Interviewer: The target is a DUF1902 domain-containing protein from a Chloroflexota bacterium.

Target sequence: MIVLRLTCSLFWVDVRLREINGRWIASADTPNGPSLGLGERAIDAITGALEPFSSIADELISSLPAWGLDQA

Starting antibody Fv: VH: EVQLQQSGGELAKPGASVKMSCKSSGYIFAADWMHWAKQAAGAGLEWIGYINPELGFIAYNAAFKGKATLAADKSSSTAYMAAAALTSEDSAVYYCARESFSEGTYWGQGTTLTVSS VL: DVLMTQAPLTLPVSLGDQASISCRSSQALLNGNIQIYFEWYLQKPGQSPALLIYKASDRASGVPDRFSGSGSGTDFTLKISRVEAEDLGVYYCFQDLNGSATFGGGTKLEIK

Folding the sequences together gives this model.
Amino acid sequence: MIVLRLTCSLFWVDVRLREINGRWIASADTPNGPSLGLGERAIDAITGALEPFSSIADELISSLPAWGLDQA
Amino acid sequence: EVQLQQSGGELAKPGASVKMSCKSSGYIFAADWMHWAKQAAGAGLEWIGYINPELGFIAYNAAFKGKATLAADKSSSTAYMAAAALTSEDSAVYYCARESFSEGTYWGQGTTLTVSS
Amino acid sequence: DVLMTQAPLTLPVSLGDQASISCRSSQALLNGNIQIYFEWYLQKPGQSPALLIYKASDRASGVPDRFSGSGSGTDFTLKISRVEAEDLGVYYCFQDLNGSATFGGGTKLEIK
Repeated sequence: MIVLRLTCSLFWVDVRLREINGRWIASADTPNGPSLGLGERAIDAITGALEPFSSIADELISSLPAWGLDQA
Repeated sequence: EVQLQQSGGELAKPGASVKMSCKSSGYIFAADWMHWAKQAAGAGLEWIGYINPELGFIAYNAAFKGKATLAADKSSSTAYMAAAALTSEDSAVYYCARESFSEGTYWGQGTTLTVSS
Repeated sequence: DVLMTQAPLTLPVSLGDQASISCRSSQALLNGNIQIYFEWYLQKPGQSPALLIYKASDRASGVPDRFSGSGSGTDFTLKISRVEAEDLGVYYCFQDLNGSATFGGGTKLEIK
């Protein structure tokens, strides 16, 4: 499991990222518990997990480290 | 605060099976990963595997494939570990633990399994 | 698989001593915005493991500031600035990487 800290101007979100049997699973930590995302690519799982952050998800995703982009 | 309550100790004969439980309270059970670990008397901790109850994903330590089976019931917030074809080497304390990156990992109190020959 | 090697296996101390426990992983961890799932636990006699440190360096709630965790890459250290009787027991490191998790072999902190 890898933990990515995604940032925007106001705060950050930690995303736990796993690959199991060719599937990517992302968990974004929120005050109401984890938000889960699934996908065939890491970016798809991360995007799904960030759905609760909808208006700022693009800014959070833009902070994704180069490692995460290579895995997408 | 998360609380994990494990089922009571088990006595078993060689060749039998056992199923133990880990009930979670105080947060949303299904979205976090539940780990299981073994500790034989006088030994260190050995990771068995984990389960995500919401997604149904399970992974095992290769040493426990075929020995251990993990399951979960979202409606009762309970995780399970079953062990089959028991031998004396399966005698140990078994722990469940809830993974949280933001707060760290929280452990159950353990379930003691004794396999008598 | 990732191997976690702890040293020493047994650490005899006097109360008030500084103690240092190491954990080495067989696989290097990434840097930058990537953080590791690396924890330290204390298991006191007759008890379940209890969290001391998560994210390699963050103290869990209620853990005294005499405990500190540090490290990156393959090498991680737990330090106790002044050992107290309540600190005695077995210390474990734990890492979850690449879909599997691994414990260190344990370090028993005991009185000389």

Designer: Every structure and effect on binding here comes from a computer model's predictions, not from measurement.

Interviewer: Numbering sequentially along each chain, with H: and L: for the antibody's heavy and light chains, what does L:N98Q do?

Designer: Predicted binding is essentially unchanged. In CDR-L3, asparagine and the longer glutamine both only graze target Met1, although H:Phe29 gains contact with target Pro34. The starting design remains the template, the best design so far on which each candidate is built.

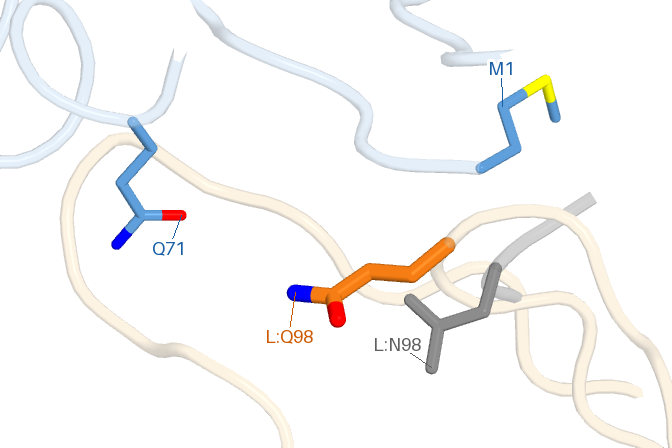
L:N98Q near target Met1 and Gln71, with the old side chain gray, the new one orange and target residues blue. Here and below, any dashes link polar atoms that lie close in one sampled model; some don't hold up in repeat predictions, and the text doesn't count them.

Interviewer: What about H:W33Y in CDR-H1?

Designer: It is predicted to weaken binding. H:Trp33 lies against target Arg18, Ile20 and Ile25, whereas the tyrosine candidate cannot be placed reliably. The broad indole may cover that patch better, but there are no dependable new contacts to compare.

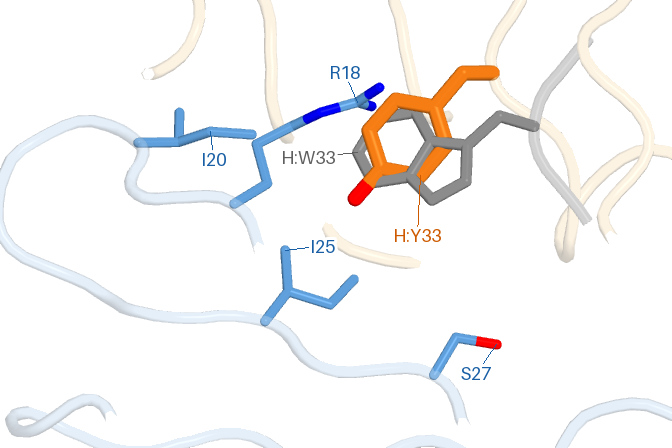
H:W33Y with target Arg18, Ile20, Ile25 and Ser27.

Interviewer: And H:S100T in CDR-H3?

Designer: This candidate is superior by the score and becomes the template. Serine only brushes target Arg16, while the backbones of H:Thr100 and H:Phe101 now hydrogen-bond to it. H:Phe101 shifts its packing from target Asp14 and Arg16 to Pro34, L:Tyr37 gains a backbone bond with target Met1, and H:Asp32 loses its salt bridge to Arg16. Threonine's branched side chain may favor a loop shape that presents its backbone to the arginine.

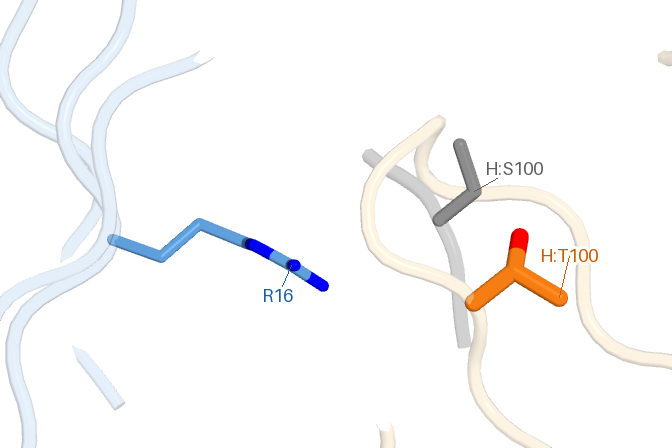
H:S100T with target Arg16.

Interviewer: How does L:G32A in CDR-L1 fare?

Designer: It is expected to enhance affinity, and it is carried forward. Neither residue makes lasting contact with the target, so the effect is probably indirect, perhaps because alanine restricts a flexible loop. Elsewhere, the backbone of H:Glu103 gains a hydrogen bond to target Arg16, H:Phe101 reaches target Gly33, and H:Tyr50 moves its packing from target Arg18 to Ile20.

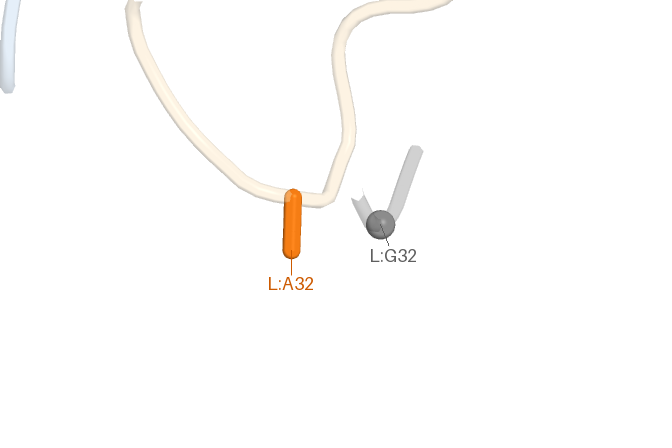
L:G32A, with no target residue close enough to draw.

Interviewer: What happens with H:A31P in CDR-H1?

Designer: Predicted binding is weaker. Both residues rest on target Pro34. H:Tyr50 regains contacts with target Arg18 and H:Glu99 a salt bridge with target Arg16, but the new contacts of H:Phe101 with Gly33 and H:Glu103 with Arg16 disappear. Proline's constrained backbone may disturb how the neighboring loops sit.

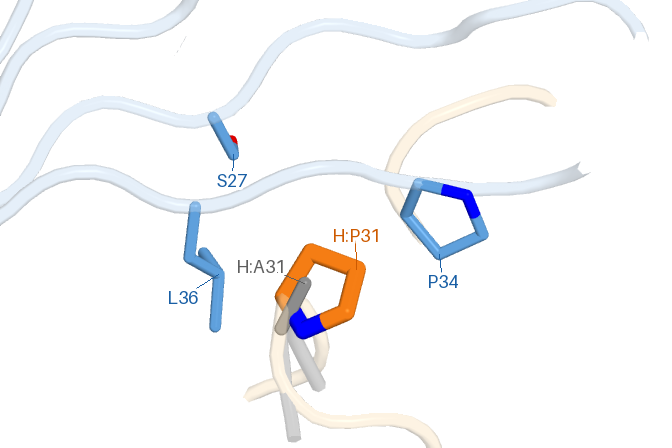
H:A31P with target Ser27, Pro34 and Leu36.

Interviewer: What about the combination H:A30P/H:W33F/L:A32G?

Designer: It is far inferior by the score. H:Pro30 skims target Leu36 as alanine does, H:Phe33 keeps the tryptophan's contacts with target Arg18 and Ile20, and L:Gly32 still has no lasting partner. However, H:Glu103 and L:Tyr37 lose hydrogen bonds to target Arg16, and L:Asn31 leaves target Trp67. The candidate reverses a helpful substitution and shrinks an aromatic ring, but no single change can be blamed.

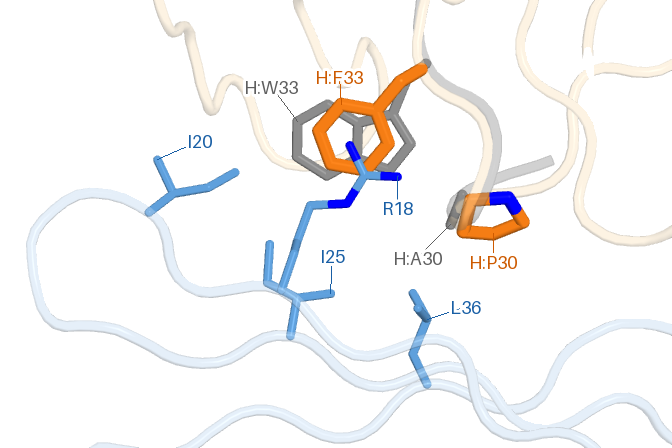
H:W33F and H:A30P with target Arg18, Ile20, Ile25 and Leu36.

Interviewer: What does L:Y37I do in CDR-L1?

Designer: It is expected to reduce affinity. Isoleucine keeps the nonpolar contacts with target Met1 and Val3, but loses the backbone bond with Met1 and both the packing and the hydrogen bond with target Arg16. The H:Glu103 bond to Arg16 goes too. Tyrosine seems to suit this mixed surface because it offers both a ring and a polar tip.

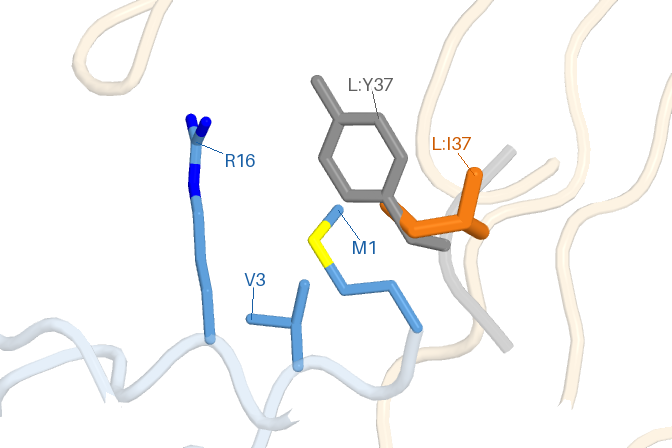
L:Y37I with target Met1, Val3 and Arg16.

Interviewer: And H:A31Y?

Designer: Predicted binding is weaker than the template's. Tyrosine keeps alanine's contact with target Pro34 and adds Leu36, while H:Phe101 loses target Gly33. Those contacts do not clearly explain the result. Taken with the proline candidate, it suggests that a small, simple side chain fits best here.

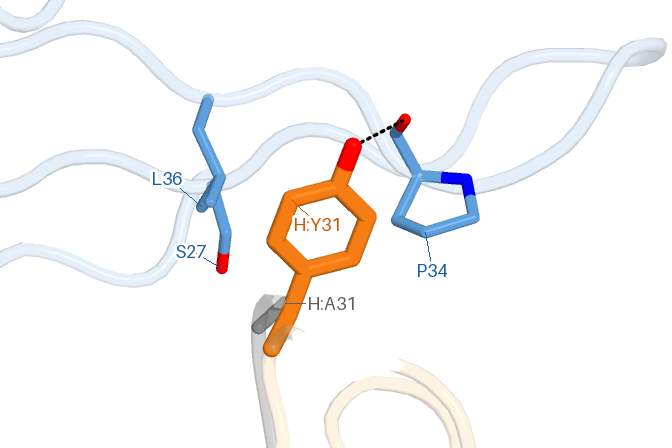
H:A31Y with target Ser27, Pro34 and Leu36.

Interviewer: How does H:E99W/H:F101H/L:N33S compare?

Designer: It is predicted to weaken binding greatly. In the template, H:Glu99 forms a salt bridge with target Arg18, H:Phe101 lies over target Gly33 and Pro34, and L:Asn33 grazes target Pro65. The candidate has no trustworthy placement, so its contacts are unknown. Replacing an arginine's charge partner with bulky tryptophan is a plausible cost, though it is not isolated.

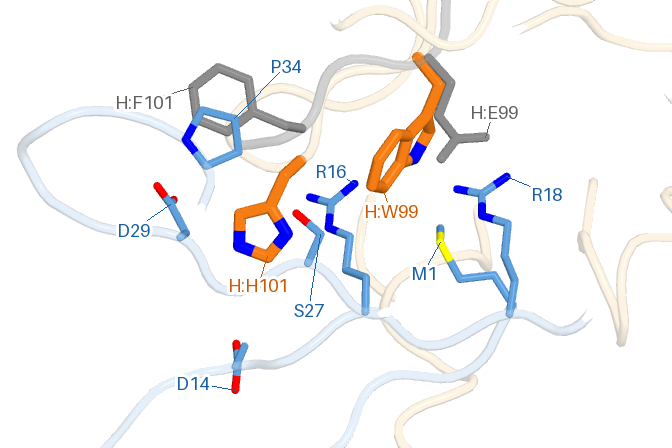
H:F101H and H:E99W laid onto the template's pose, with target Met1, Asp14, Arg16, Arg18, Asp29 and Pro34.

Interviewer: What about H:S102G in CDR-H3?

Designer: It is inferior by the score. Serine lightly touches target Arg16 and Asp29, and glycine only Arg16. New contacts appear, including a salt bridge from L:Lys55 to Asp29, but H:Phe101 loses its backbone bond to Arg16, and H:Tyr50 and H:Leu55 lose target Ile20 and Leu36, respectively. Glycine may make the loop too flexible.

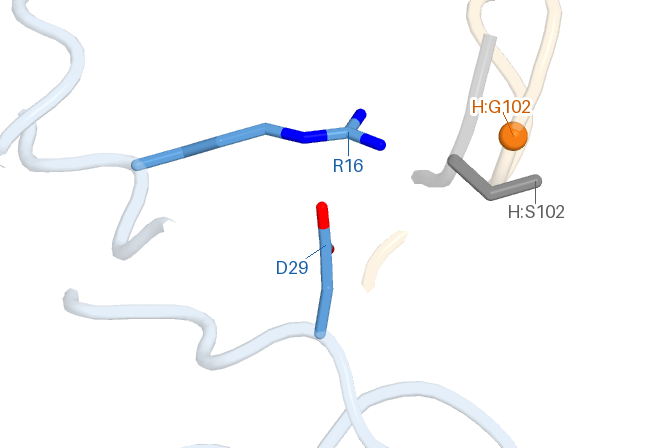
H:S102G with target Arg16 and Asp29.

Interviewer: And H:F57Y in CDR-H2?

Designer: Expected affinity stays about level, so the template keeps phenylalanine. That ring meets target Ile20, Arg23 and Ile25, while tyrosine retains only Ile25. The position apparently tolerates a hydroxyl without gaining from it.

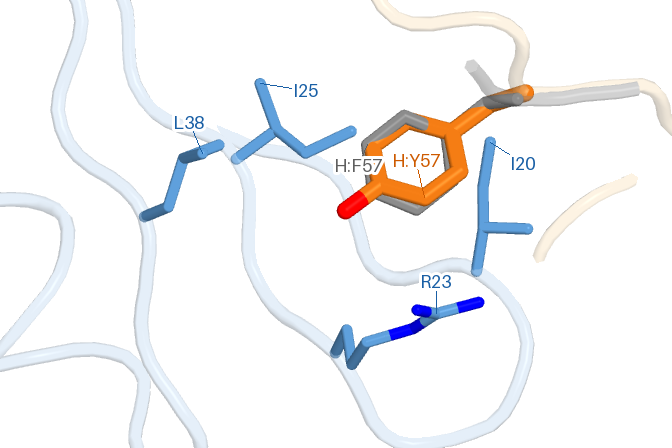
H:F57Y with target Ile20, Arg23, Ile25 and Leu38.

Interviewer: What comes of H:E99G/H:S102P/L:D96G?

Designer: Predicted binding is much weaker. In the template, H:Glu99 and L:Asp96 both form salt bridges with target Arg18, and L:Asp96 also holds target Met1. The glycines remove both charges, while proline constrains CDR-H3 near target Arg16 and Asp29. Any of these could matter, and the model finds no dependable arrangement to inspect.

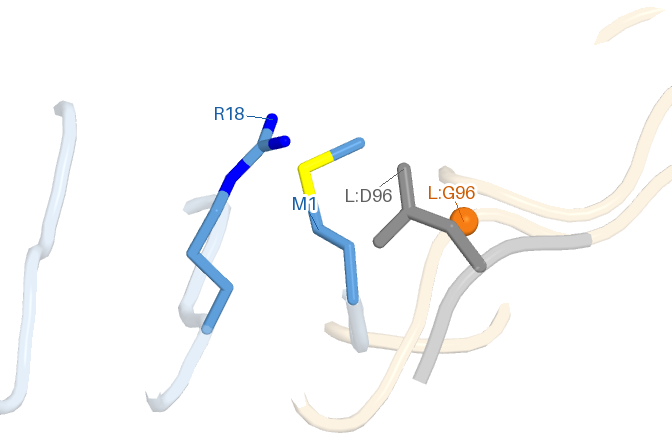
L:D96G laid onto the template's pose, with target Met1 and Arg18.

Interviewer: How about H:F101N/L:I34M/L:Q35T?

Designer: This is expected to reduce affinity sharply. H:Asn101 gives up target Gly33 but adds hydrogen bonds to target Ser27 and Asp29. L:Met34 extends from target Ile2 to Leu4 and Trp67, and L:Thr35 keeps the backbone bond with target Val3. Meanwhile, H:Glu103 and L:Tyr37 lose their bonds to target Arg16, and L:Asn31 loses Trp67. New polar contacts may not repay the loss of an aromatic ring, though the substitutions cannot be separated.

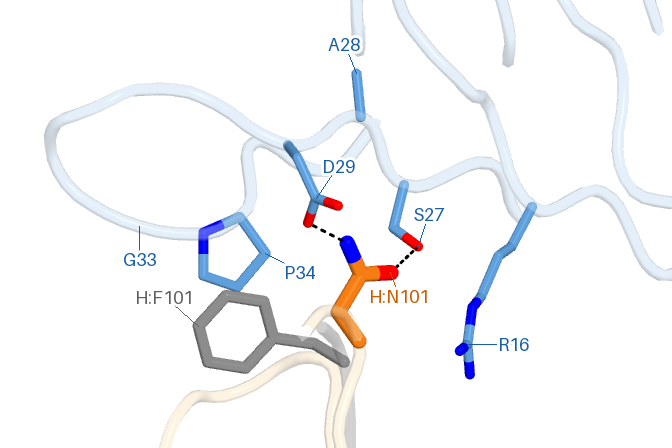
H:F101N with target Arg16, Ser27, Asp29, Gly33 and Pro34.

Interviewer: And H:F101Y/L:Q35F/L:D96E?

Designer: It is predicted to strengthen binding, and all three substitutions enter the template. H:Tyr101 keeps phenylalanine's contacts and also leans on target Asp29. L:Phe35 preserves the backbone bond with target Val3 and adds nonpolar packing against it. The longer L:Glu96 retains the salt bridge with target Arg18 and the hold on target Met1, adding a hydrogen bond to that residue's backbone.

Elsewhere, H:Tyr50 re-engages Arg18 and L:Asn33 pairs its backbone with target Arg5, although L:Tyr37 loses its hydrogen bond to target Arg16. Each substitution keeps an old role and adds something, which may explain the gain, but the credit belongs to the set.

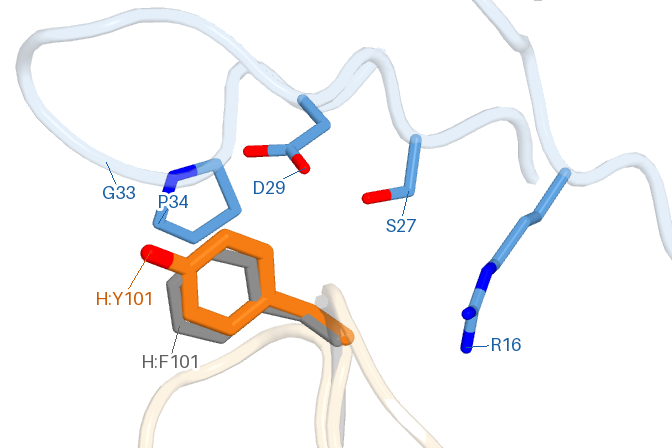
H:F101Y with target Arg16, Ser27, Asp29, Gly33 and Pro34.

Interviewer: What does L:I34V do in CDR-L1?

Designer: It is roughly equal by the score, so isoleucine stays. The shorter valine keeps target Leu4 and Pro65 but no longer reaches Ile2 or Leu69. Partial coverage of this hydrophobic patch appears to be enough.

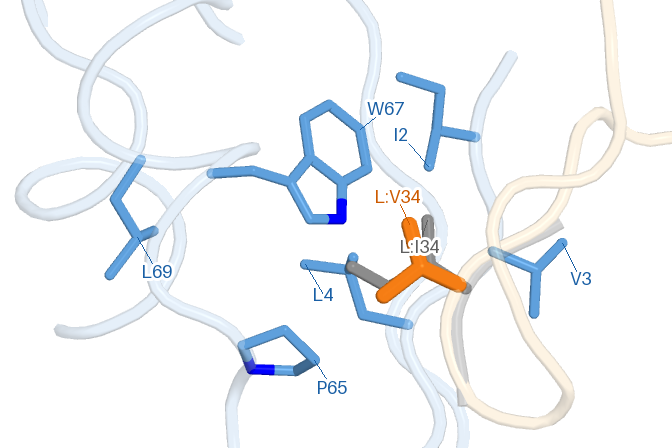
L:I34V with target Ile2, Leu4, Pro65, Trp67 and Leu69.

Interviewer: What about H:T100G?

Designer: It is predicted to weaken binding. Glycine still makes the backbone hydrogen bond to target Arg16, but H:Glu103 loses its own. Since threonine outperforms both serine and glycine, its side chain probably helps by shaping the loop.

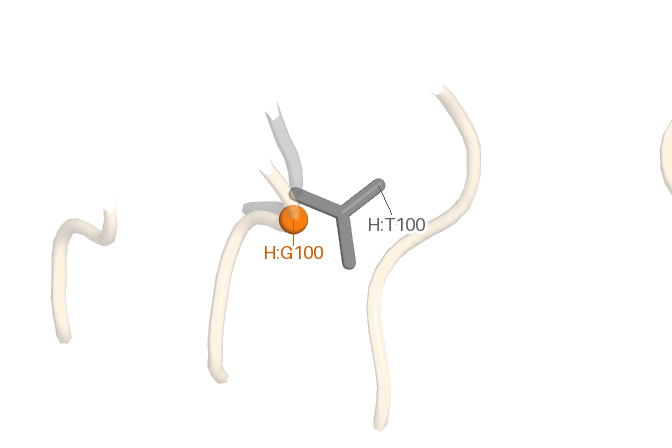
H:T100G, with no target residue close enough to draw.

Interviewer: And L:G99Y in CDR-L3?

Designer: Predicted binding is far weaker. Glycine has no persistent target contact, while tyrosine lies against target Glu19 and hydrogen-bonds to it. Yet H:Phe29 loses target Pro34 and H:Glu103 loses its bond to target Arg16. Making room for the ring may reshape the loop or shift the whole antibody.

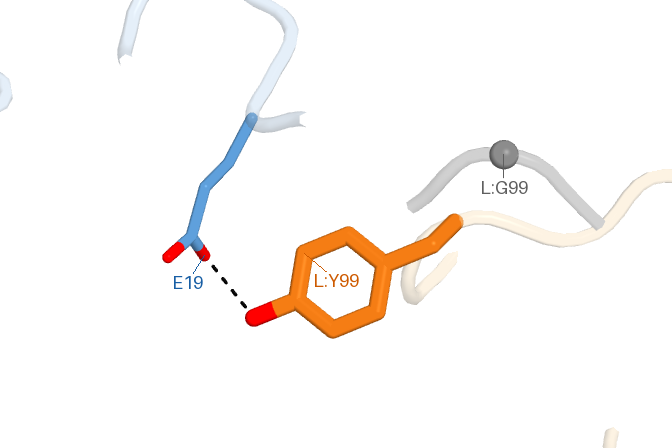
L:G99Y with target Glu19.

Interviewer: Which design is best overall?

Designer: The one carrying H:S100T/H:F101Y/L:G32A/L:Q35F/L:D96E. Its predicted binding is much stronger than the starting design's, with moderate confidence in the modelled interface.

Final sequence: VH: EVQLQQSGGELAKPGASVKMSCKSSGYIFAADWMHWAKQAAGAGLEWIGYINPELGFIAYNAAFKGKATLAADKSSSTAYMAAAALTSEDSAVYYCARETYSEGTYWGQGTTLTVSS VL: DVLMTQAPLTLPVSLGDQASISCRSSQALLNANIFIYFEWYLQKPGQSPALLIYKASDRASGVPDRFSGSGSGTDFTLKISRVEAEDLGVYYCFQELNGSATFGGGTKLEIK

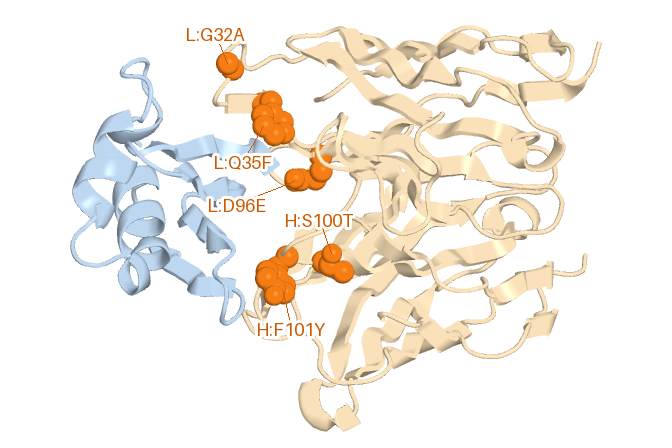
The whole final complex, with the target pale blue, the binder pale orange and side chains that differ from the start as orange spheres.

Interviewer: What does this target want from a binder?

Designer: The predictions favor an interface built around two target arginines. Arg18 takes acidic partners at H:99 and L:96, with H:Trp33 and H:Tyr50 alongside. Arg16 takes backbone hydrogen bonds from CDR-H3, apparently helped by H:Thr100 and H:Ser102. The bond from H:Glu103 is missing in many inferior candidates.

They also favor CDR-L1 pairing its backbone with the target's first strand, from Met1 to Arg5, with alanine at L:32, a branched hydrophobic residue at L:34 and tyrosine at L:37. Either phenylalanine or tyrosine serves at H:57, beside target Ile25. The best design also has aromatic rings at L:35, against target Val3, and H:101, against target Pro34, although neither is assessed alone.

The predictions argue against glycine at H:100 or H:102, a smaller ring at H:33, larger residues at H:31 or L:99, and combinations that strip Arg18 of its acidic partners. They tend to reward an added contact only when the surrounding interface largely holds.